# Reshaping a helical minibinder for a bacterial DUF3387 protein

The starting design is an 87-residue minibinder that lays two helices against a bacterial DUF3387 domain-containing protein. Helix 2 supplies most of the interface, with helix 1 alongside. The effects on binding described here, like the structures, are predicted rather than measured.

Target sequence: MAKEMLDLADKENEMGLTNEEMAFYDALTKPQVVKDLYTNDQLIGITKELTEQLRKSRTIDWEKTESARAGMRRMIKRVLKKYDYPPEGDEEAMTTVIQQCEMWTDNI

Starting binder: GSSSEEESEEARRLRAEMEARQPAFNAFLEEKVQEKMARFDEELEQSDASPEEKERRRQEKLRRLKIRAAFLAALFEAVQRVMAMLQ

A model of the two together, with the target as the first chain:
């Protein structure tokens, strides 16, 4: 028990990610090609910046106005472009993913 | 769809696909790959390259589009995980 708990704590401290950020990072890095093309610092950066934008977008009825959602789309798009994700910047594909994520939040 | 709230065919398709979540999103990405390949095939037909070179270029383009789709699918899953934890 103590050794296993220490190993988990060391892993968390090594990356400095919260529980939400770790869940994001684990899913983002499932494909080996993602880990091959981006440094760990870039992946952590993407993770921290997007997780923060998602936390700010939590549902409160007044925050789900079309103007607020458009602002969130723009901020997420800026983060993805900052890190060139995906590589060779297909802006249409990024917009599509962001729209999918917004429709997810509309169903809550 | 002609209202401004539902004016985009894309937006309606995205909503329906979110109800089926990951499998529907993956299917949507595949559809986008096929659309881009159709446009690339038109460009390739105008090329003077040999049939063997055209096939090589087609396979290379398809490979890159599939990899890009994998990046977007990974991003979608990551977002869904965080949103589920934040509710």
């Amino acid at each position: 028990m103590a050794k296993e708990m220490l190993d988990l704590a060391d892993k968390e401290n090594e990356m400095g990610l919260t529980n939400e950020e770790m869940a994001f990072y684990d899913a983002l890095t499932k494909p080996q090609v993602v880990k091959d093309l981006y440094t760990n610092d870039q992946l952590i950066g993407i993770t921290k910046e997007l997780t923060e934008q998602l936390r700010k977008s939590r549902t409160i009825d007044w925050e789900k106005t079309e103007s607020a959602r458009a602002g969130m789309r723009r901020m997420i798009k800026r983060v993805l472009k900052k890190y060139d994700y995906p590589p060779e910047g297909d802006e249409e594909a990024m917009t599509t993913v962001i729209q999918q994520c917004e429709m997810w939040t509309d169903n809550i | 769809g002609s209202s401004s709230e539902e004016e985009s065919e894309e937006a309606r398709r995205l909503r329906a696909e979110m109800e089926a979540r990951q499998p529907a999103f993956n299917a949507f990405l595949e559809e986008k790959v096929q659309e881009k390949m159709a446009r690339f095939d038109e460009e390739l037909e105008q090329s003077d390259a040999s049939p063997e070179e055209k096939e090589r270029r087609r396979q290379e383009k398809l490979r890159r589009l599939k990899i890009r789709a994998a990046f977007l699918a990974a991003l979608f899953e990551a977002v869904q995980r965080v949103m589920a934890m934040l509710q």

Each candidate is compared with the baseline, the best design so far. Mutated residues always belong to the binder, and the residues they touch belong to the target.

## Ala11Val, Leu75Val

Q: Ala11 has no steady contact, while Leu75 touches Leu80, Tyr85 and Val97. What does valine in place of each do?

A: The pair is predicted to be harmful, so the baseline stays. Val11 remains uninvolved and Val75 keeps only Leu80, perhaps being too short for this hydrophobic patch.

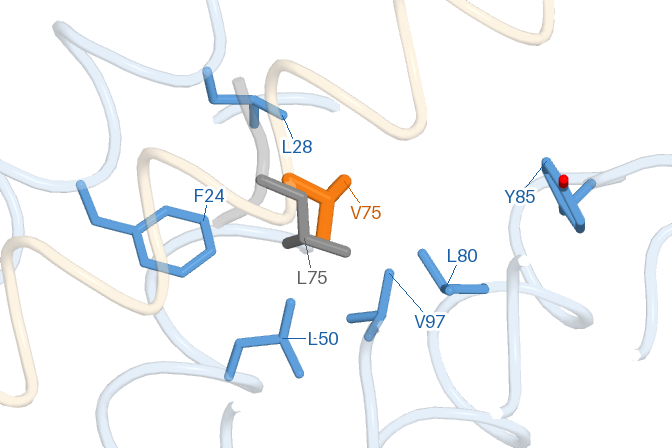
Leu75Val near target Leu80, Tyr85 and Val97, with the old side chain gray, the new one orange and target residues blue. Each close-up shows one of several predicted models, with close polar atoms joined by dashes; the description keeps to bonds found in a majority of the models.

## Phe25Met, Val79Ile

Q: Phe25 rests on Val97 and Gln100, and Val79 on Leu54 and Cys101. How about methionine in place of Phe25 and isoleucine in place of Val79?

A: This is predicted to be helpful and becomes the baseline. Both keep their partners, and binder Phe76 gains Val97. Packing may be snugger, though neither mutation can be credited alone.

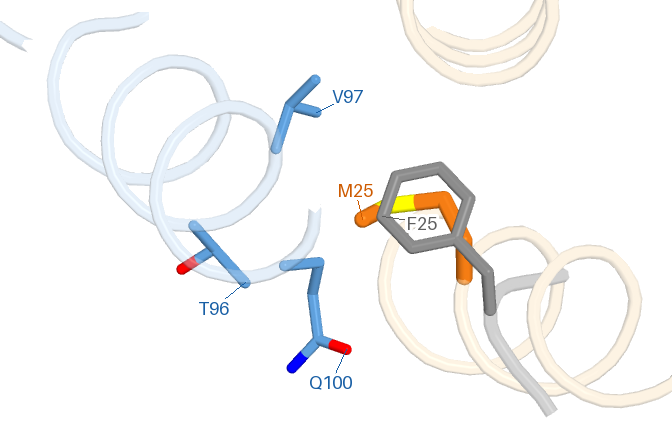
Phe25Met beside target Thr96, Val97 and Gln100.

## Arg64Leu, Phe76Thr, Ala78Gly, Arg81Lys

Q: What follows from leucine in place of Arg64 (salt-bridged to Glu88), threonine in place of Phe76 (on Val97, Gln100 and Cys101), glycine in place of Ala78 (on Phe24 and Leu28) and lysine in place of Arg81 (on Ala23 and Ala27)?

A: The set is predicted to be very harmful. The salt bridge goes, Thr76 keeps only Cys101, Gly78 barely reaches the target, and Lys81 loses arginine's hydrogen bond to the Ala23 backbone. The losses probably add up.

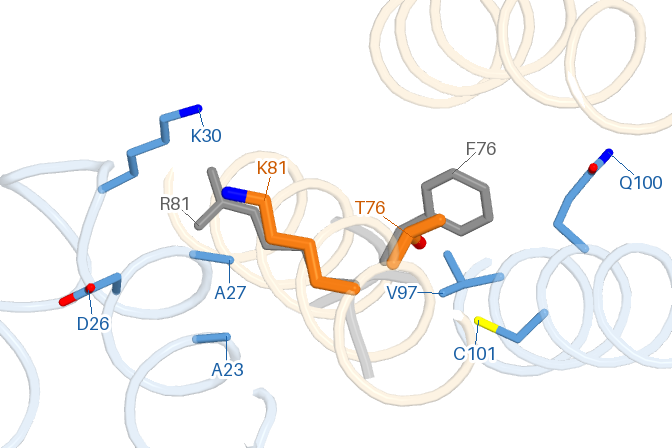
Arg81Lys and Phe76Thr with target Ala23, Ala27, Val97 and Cys101.

## Phe71Ile, Met83Phe

Q: Phe71 nestles among Val33, Val34, Leu37, Tyr38, Tyr85, Pro86 and Pro87, while Met83 touches Leu54 and Trp104. What about isoleucine in place of Phe71 and phenylalanine in place of Met83?

A: The pair is predicted to be harmless but no better, leaving the baseline unchanged. Ile71 retains just Tyr85 and Pro86, while Phe83 adds Arg58. A gain may offset a loss.

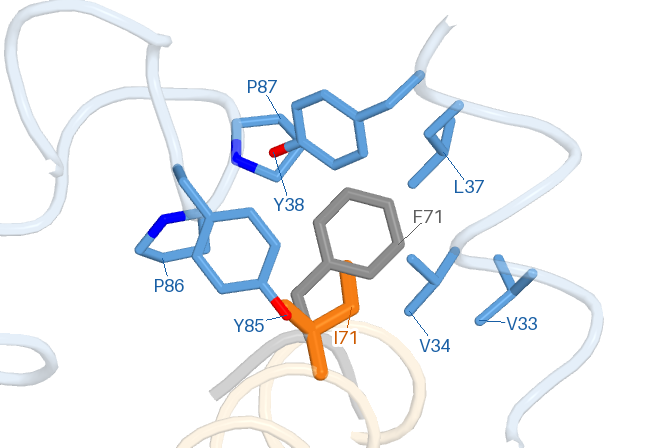
Phe71Ile among target Val33, Leu37, Tyr38, Tyr85 and Pro86.

## Ile67Val, Ala78Val

Q: Ile67 touches Val33, and Ala78 sits against Phe24 and Leu28. How does valine in place of both fare?

A: It is predicted to be very harmful, and no reliable pose emerges. A branched side chain may not fit alanine's tight spot.

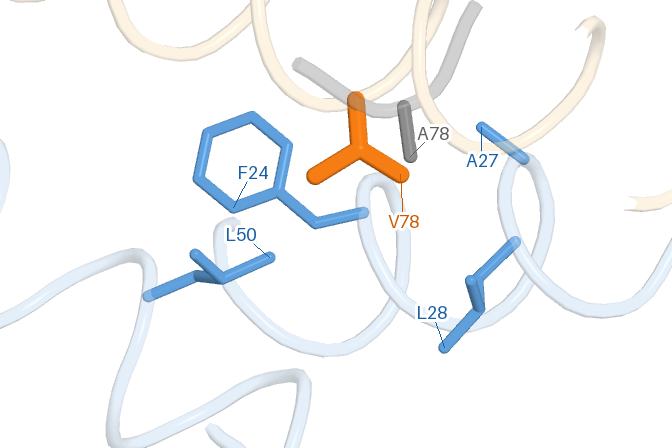
Ala78Val beside target Phe24, Ala27 and Leu28.

## Ala70Thr, Phe71Arg, Leu75Arg, Glu77Leu

Q: What comes of threonine in place of Ala70 (grazing Pro31), arginine in place of Phe71 (in the Tyr85 pocket) and Leu75 (on Leu80), and leucine in place of Glu77 (salt-bridged to Lys30)?

A: These are predicted to be severely harmful, leaving the binder's placement uncertain. Burying charges among hydrophobic residues is a plausible cause.

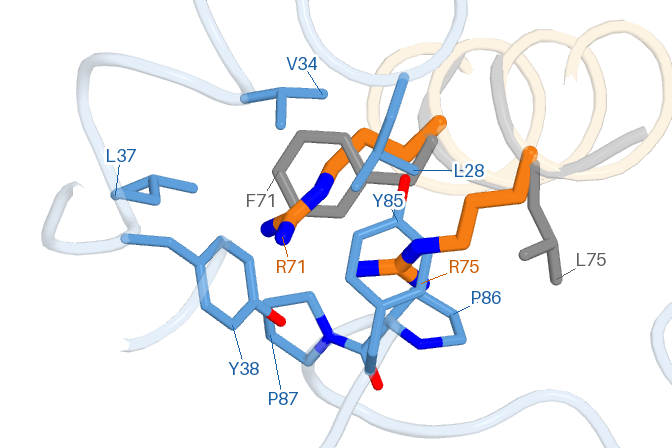
Phe71Arg and Leu75Arg laid onto the earlier pose, near target Leu28, Leu37 and Tyr85.

## Arg21Asn, Glu77Ser

Q: Arg21 lies against Trp104, and Glu77 meets Ala27 and Lys30. What happens with asparagine in place of Arg21 and serine in place of Glu77?

A: The change is predicted to be harmful. Asn21 only brushes Trp104, the Lys30 salt bridge disappears, and binder Arg81 loses its hydrogen bond to Ala23. Both replacements seem too short.

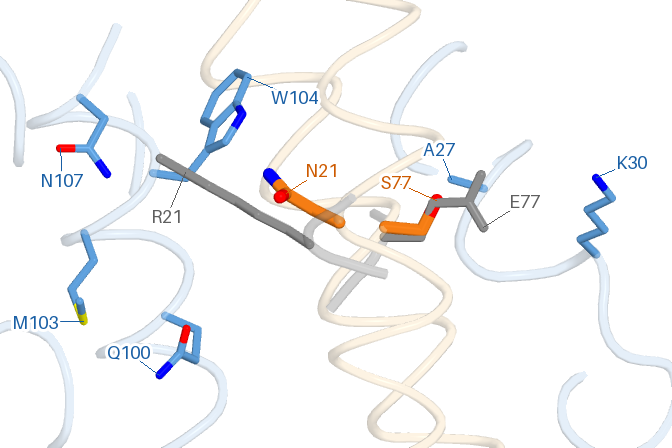
Arg21Asn and Glu77Ser with target Ala27, Lys30 and Trp104.

## Glu17Ala, Leu86Glu

Q: Glu17 skims Trp104, while Leu86 touches Leu54 and Arg55 and makes a backbone hydrogen bond with Arg58. What about alanine in place of Glu17 and glutamate in place of Leu86?

A: This candidate is predicted to be harmful. Ala17 has no steady partner and Glu86 scarcely meets Arg58. Despite the nearby arginines, the site appears to prefer hydrophobic packing.

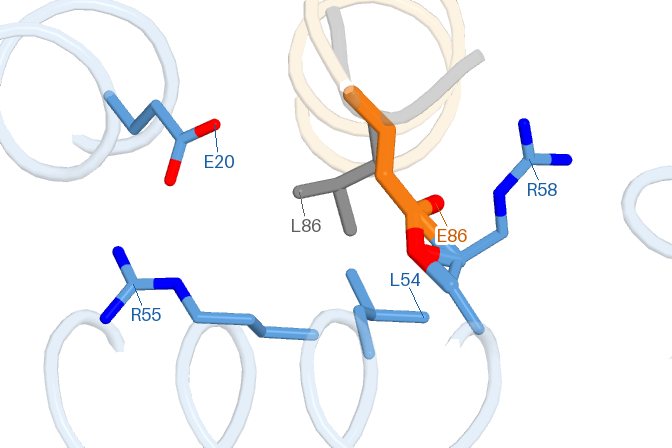
Leu86Glu near target Leu54, Arg55 and Arg58.

## Met18Arg, Arg21His, Glu77Tyr, Arg81His

Q: What results from arginine in place of Met18 (no steady contact here), histidine in place of Arg21 (on Trp104) and Arg81 (on Ala23 and Ala27), and tyrosine in place of Glu77 (paired with Lys30)?

A: The combination is predicted to be very harmful, with no dependable pose. Rings may be poor substitutes for these flexible, charged side chains.

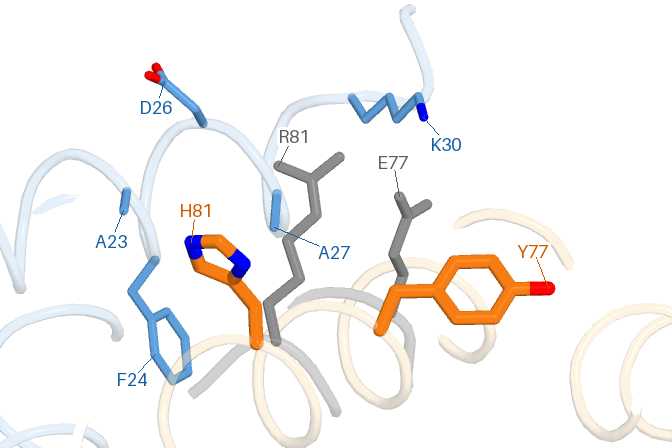
Arg81His and Glu77Tyr near target Ala23, Ala27 and Lys30.

## Phe28Leu, Ile67Val

Q: Phe28 touches Thr96, and Ile67 touches Val33. What do leucine in place of Phe28 and valine in place of Ile67 do?

A: They are predicted to be harmless, without displacing the baseline. The binder's Leu28 adds Gln100, while Val67 nearly loses Val33. Since Val67 is tolerated here, Val78 is the likelier culprit in their earlier pairing.

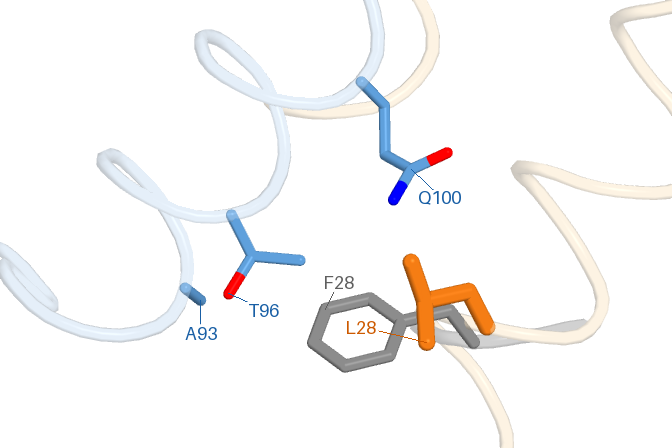
Phe28Leu beside target Ala93, Thr96 and Gln100.

## Phe28Met, Ala70Ile

Q: Phe28 rests on Thr96, and Ala70 hardly reaches Pro31. How about methionine in place of Phe28 and isoleucine in place of Ala70?

A: Predicted to be helpful, this pair becomes the baseline. Met28 meets Gln100, Ile70 settles on Pro31, and binder Lys32 gains Ala93 and Thr96. Isoleucine may fill space that alanine leaves empty, though its contribution is not isolated.

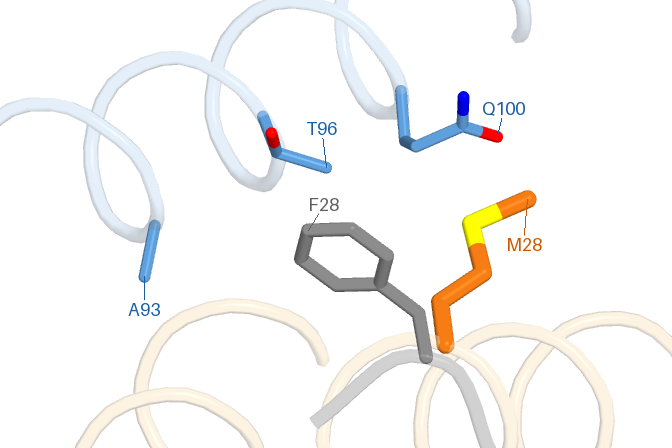
Phe28Met beside target Ala93, Thr96 and Gln100.

## Phe71Leu, Ala74Phe, Phe76Leu, Met83Tyr

Q: What follows from leucine in place of Phe71 (in the Tyr85 pocket) and Phe76 (on Val97, Gln100 and Cys101), phenylalanine in place of Ala74 (on Leu28 and Pro31), and tyrosine in place of Met83 (here on Trp62, Cys101 and Thr105)?

A: The set is predicted to be highly harmful, and its pose is unresolved. Crowding at position 74 is one possible reason.

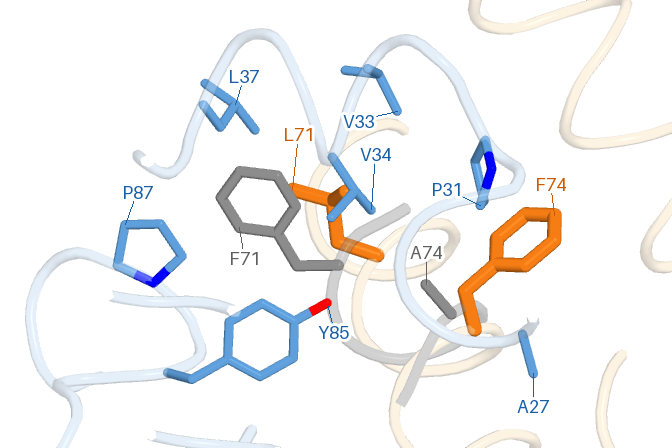
Phe71Leu and Ala74Phe near target Pro31, Val33 and Tyr85.

## Ala78Val, Arg81Lys

Q: Ala78 faces Phe24 and Leu28, and Arg81 hydrogen-bonds to the Ala23 backbone. What about valine in place of Ala78 and lysine in place of Arg81?

A: Although chemically conservative, these are predicted to be very harmful. No trustworthy pose results, again suggesting little room at position 78, though Lys81 may share the blame.

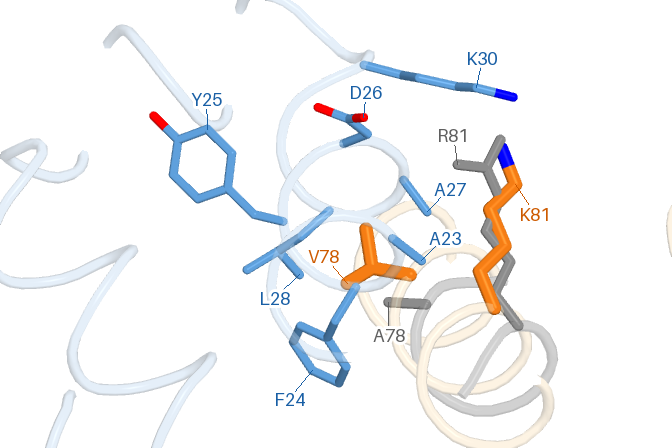
Ala78Val and Arg81Lys laid onto the earlier pose, near target Ala23, Phe24 and Leu28.

## Phe71Arg, Phe76Leu, Ala78Val, Met83Arg

Q: What comes of arginine in place of Phe71 (in the Tyr85 pocket) and Met83 (on Trp62, Cys101 and Thr105), leucine in place of Phe76 (on Val97, Gln100 and Cys101), and valine in place of Ala78 (on Phe24 and Leu28)?

A: This is predicted to be severely harmful, and the binder cannot be placed with confidence. Buried charge and crowding could both contribute.

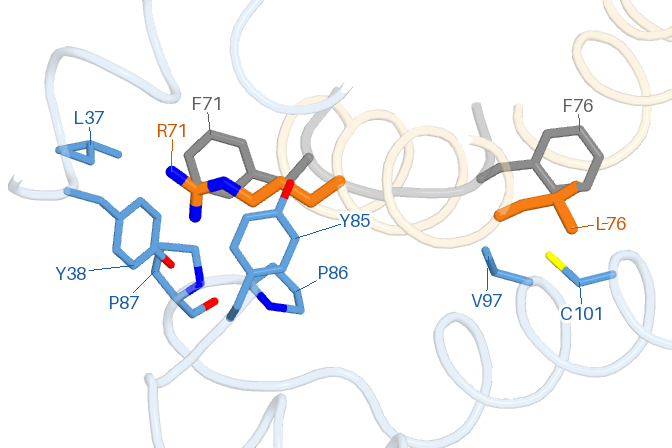
Phe71Arg and Phe76Leu laid onto the earlier pose, near target Tyr85, Val97 and Cys101.

## Ala20Arg, Lys32Met, Arg68Asp, Ala73Ser

Q: Ala20 and Ala73 lack steady contacts, Lys32 touches Ala93 and Thr96, and Arg68 forms salt bridges with Glu88 and Asp90. What happens with arginine in place of Ala20, methionine in place of Lys32, aspartate in place of Arg68 and serine in place of Ala73?

A: Together they are predicted to be helpful, giving a new baseline. Arg20 and Ser73 stay uninvolved, and Met32 adds Glu92. Asp68 hydrogen-bonds to the backbone of Glu88, Gly89 and Asp90. Gripping this loop may outweigh the nearby like charge, though the mutations' effects cannot be separated.

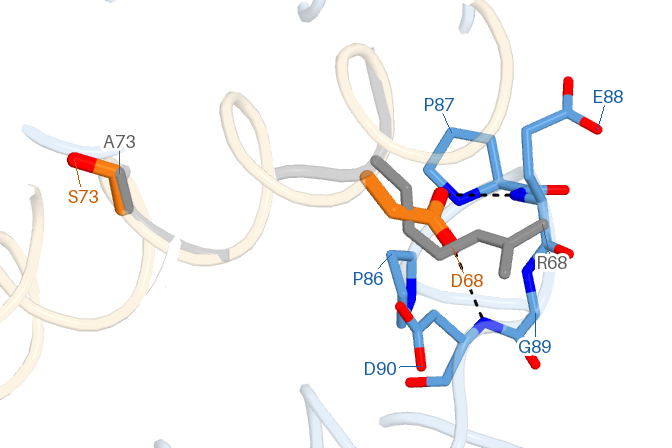
Arg68Asp and Ala73Ser, shown with the target loop from Pro86 to Asp90.

## Phe71Tyr, Ala74Phe

Q: Phe71 occupies the Tyr85 pocket, and Ala74 touches Leu28 and Pro31. How do tyrosine in place of Phe71 and phenylalanine in place of Ala74 fare?

A: They are predicted to be very harmful, with no convincing pose. As before, a ring at position 74 may be too bulky, and tyrosine's hydroxyl could also be unwelcome.

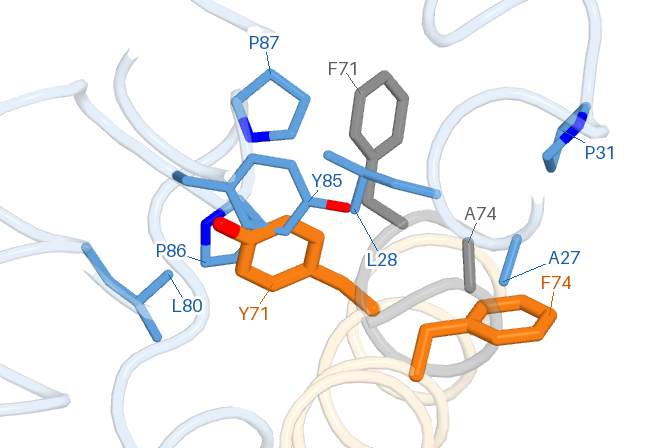
Phe71Tyr and Ala74Phe laid onto the earlier pose, near target Leu28, Pro31 and Tyr85.

## Lys36Asn, Asp68Glu

Q: Lys36 forms salt bridges with Asp90 and Glu92, and Asp68 holds the loop backbone. What about asparagine in place of Lys36 and glutamate in place of Asp68?

A: The pair is predicted to be harmful. The pose shifts, with Asn36 hydrogen-bonding to Gln99 and Glu68 touching Ala93. Glutamate keeps the unfavorable charge near Asp90 without the backbone hydrogen bonds, perhaps because it is too long.

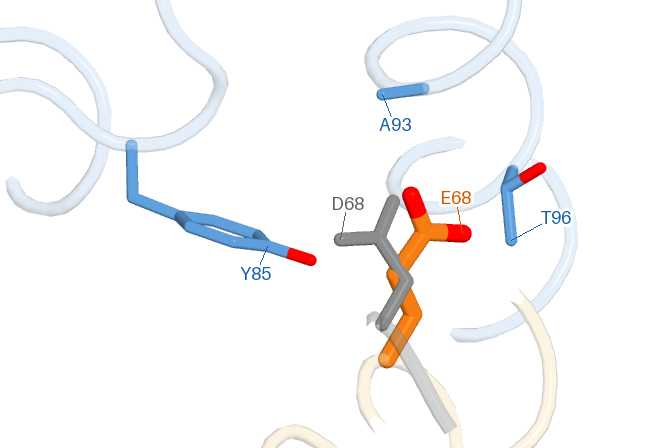
Asp68Glu near target Tyr85, Ala93 and Thr96, with the old binder laid onto the new pose.

## Met18Trp, Arg21Tyr, Glu77Tyr, Ile79Val

Q: What results from tryptophan in place of Met18 and tyrosine in place of Arg21 (both on Trp104), tyrosine in place of Glu77 (paired with Lys30), and valine in place of Ile79 (on Leu54 and Cys101)?

A: The set is predicted to be very harmful, leaving the pose in doubt. The starting design accommodates Val79, so the new rings are likelier causes.

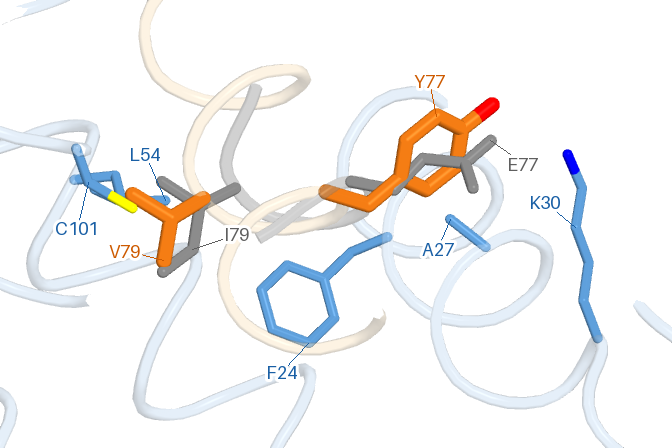
Glu77Tyr and Ile79Val laid onto the earlier pose, near target Lys30, Leu54 and Cys101.

## The final design

The best design carries Arg20, Met25, Met28, Met32, Asp68, Ile70, Ser73 and Ile79. It is predicted to bind far better than the start, with a confidently modelled interface.

Final binder: GSSSEEESEEARRLRAEMERRQPAMNAMLEEMVQEKMARFDEELEQSDASPEEKERRRQEKLRRLKIDAIFLSALFEAIQRVMAMLQ

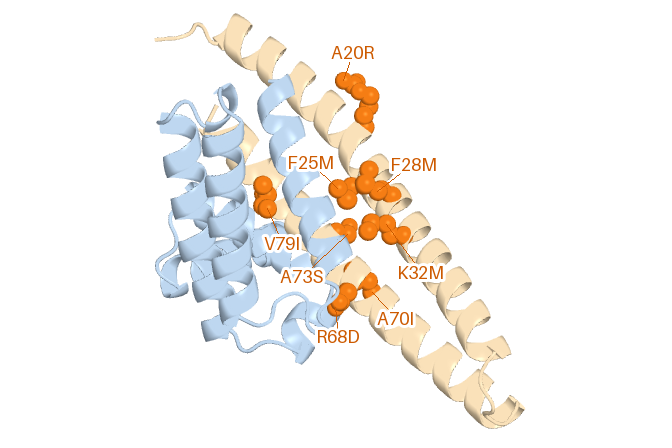
The final complex, with the target pale blue, the binder pale orange and side chains that differ from the start as orange spheres.

## What this target wants

The predictions favor a hydrophobic face on binder helix 2: Ile70, Phe71, Leu72, Leu75, Phe76, Ile79, Val82, Met83 and Leu86, with small alanines at 74 and 78. On helix 1, they favor methionines at 25, 28 and 32, along the target helix running from Glu92 to Gln100.

Around the rim, the favored binder residues are Arg21 on target Trp104, Lys36 by Asp90 and Glu92, Asp68 on the loop backbone, Glu77 opposite Lys30, and Arg81 by Ala23 and Asp26.

The predictions argue against bulk at binder positions 74 and 78, charge at 71, 75 or 86, and replacing Arg21, Glu77 or Arg81. Because every candidate combines mutations, these preferences remain inferences.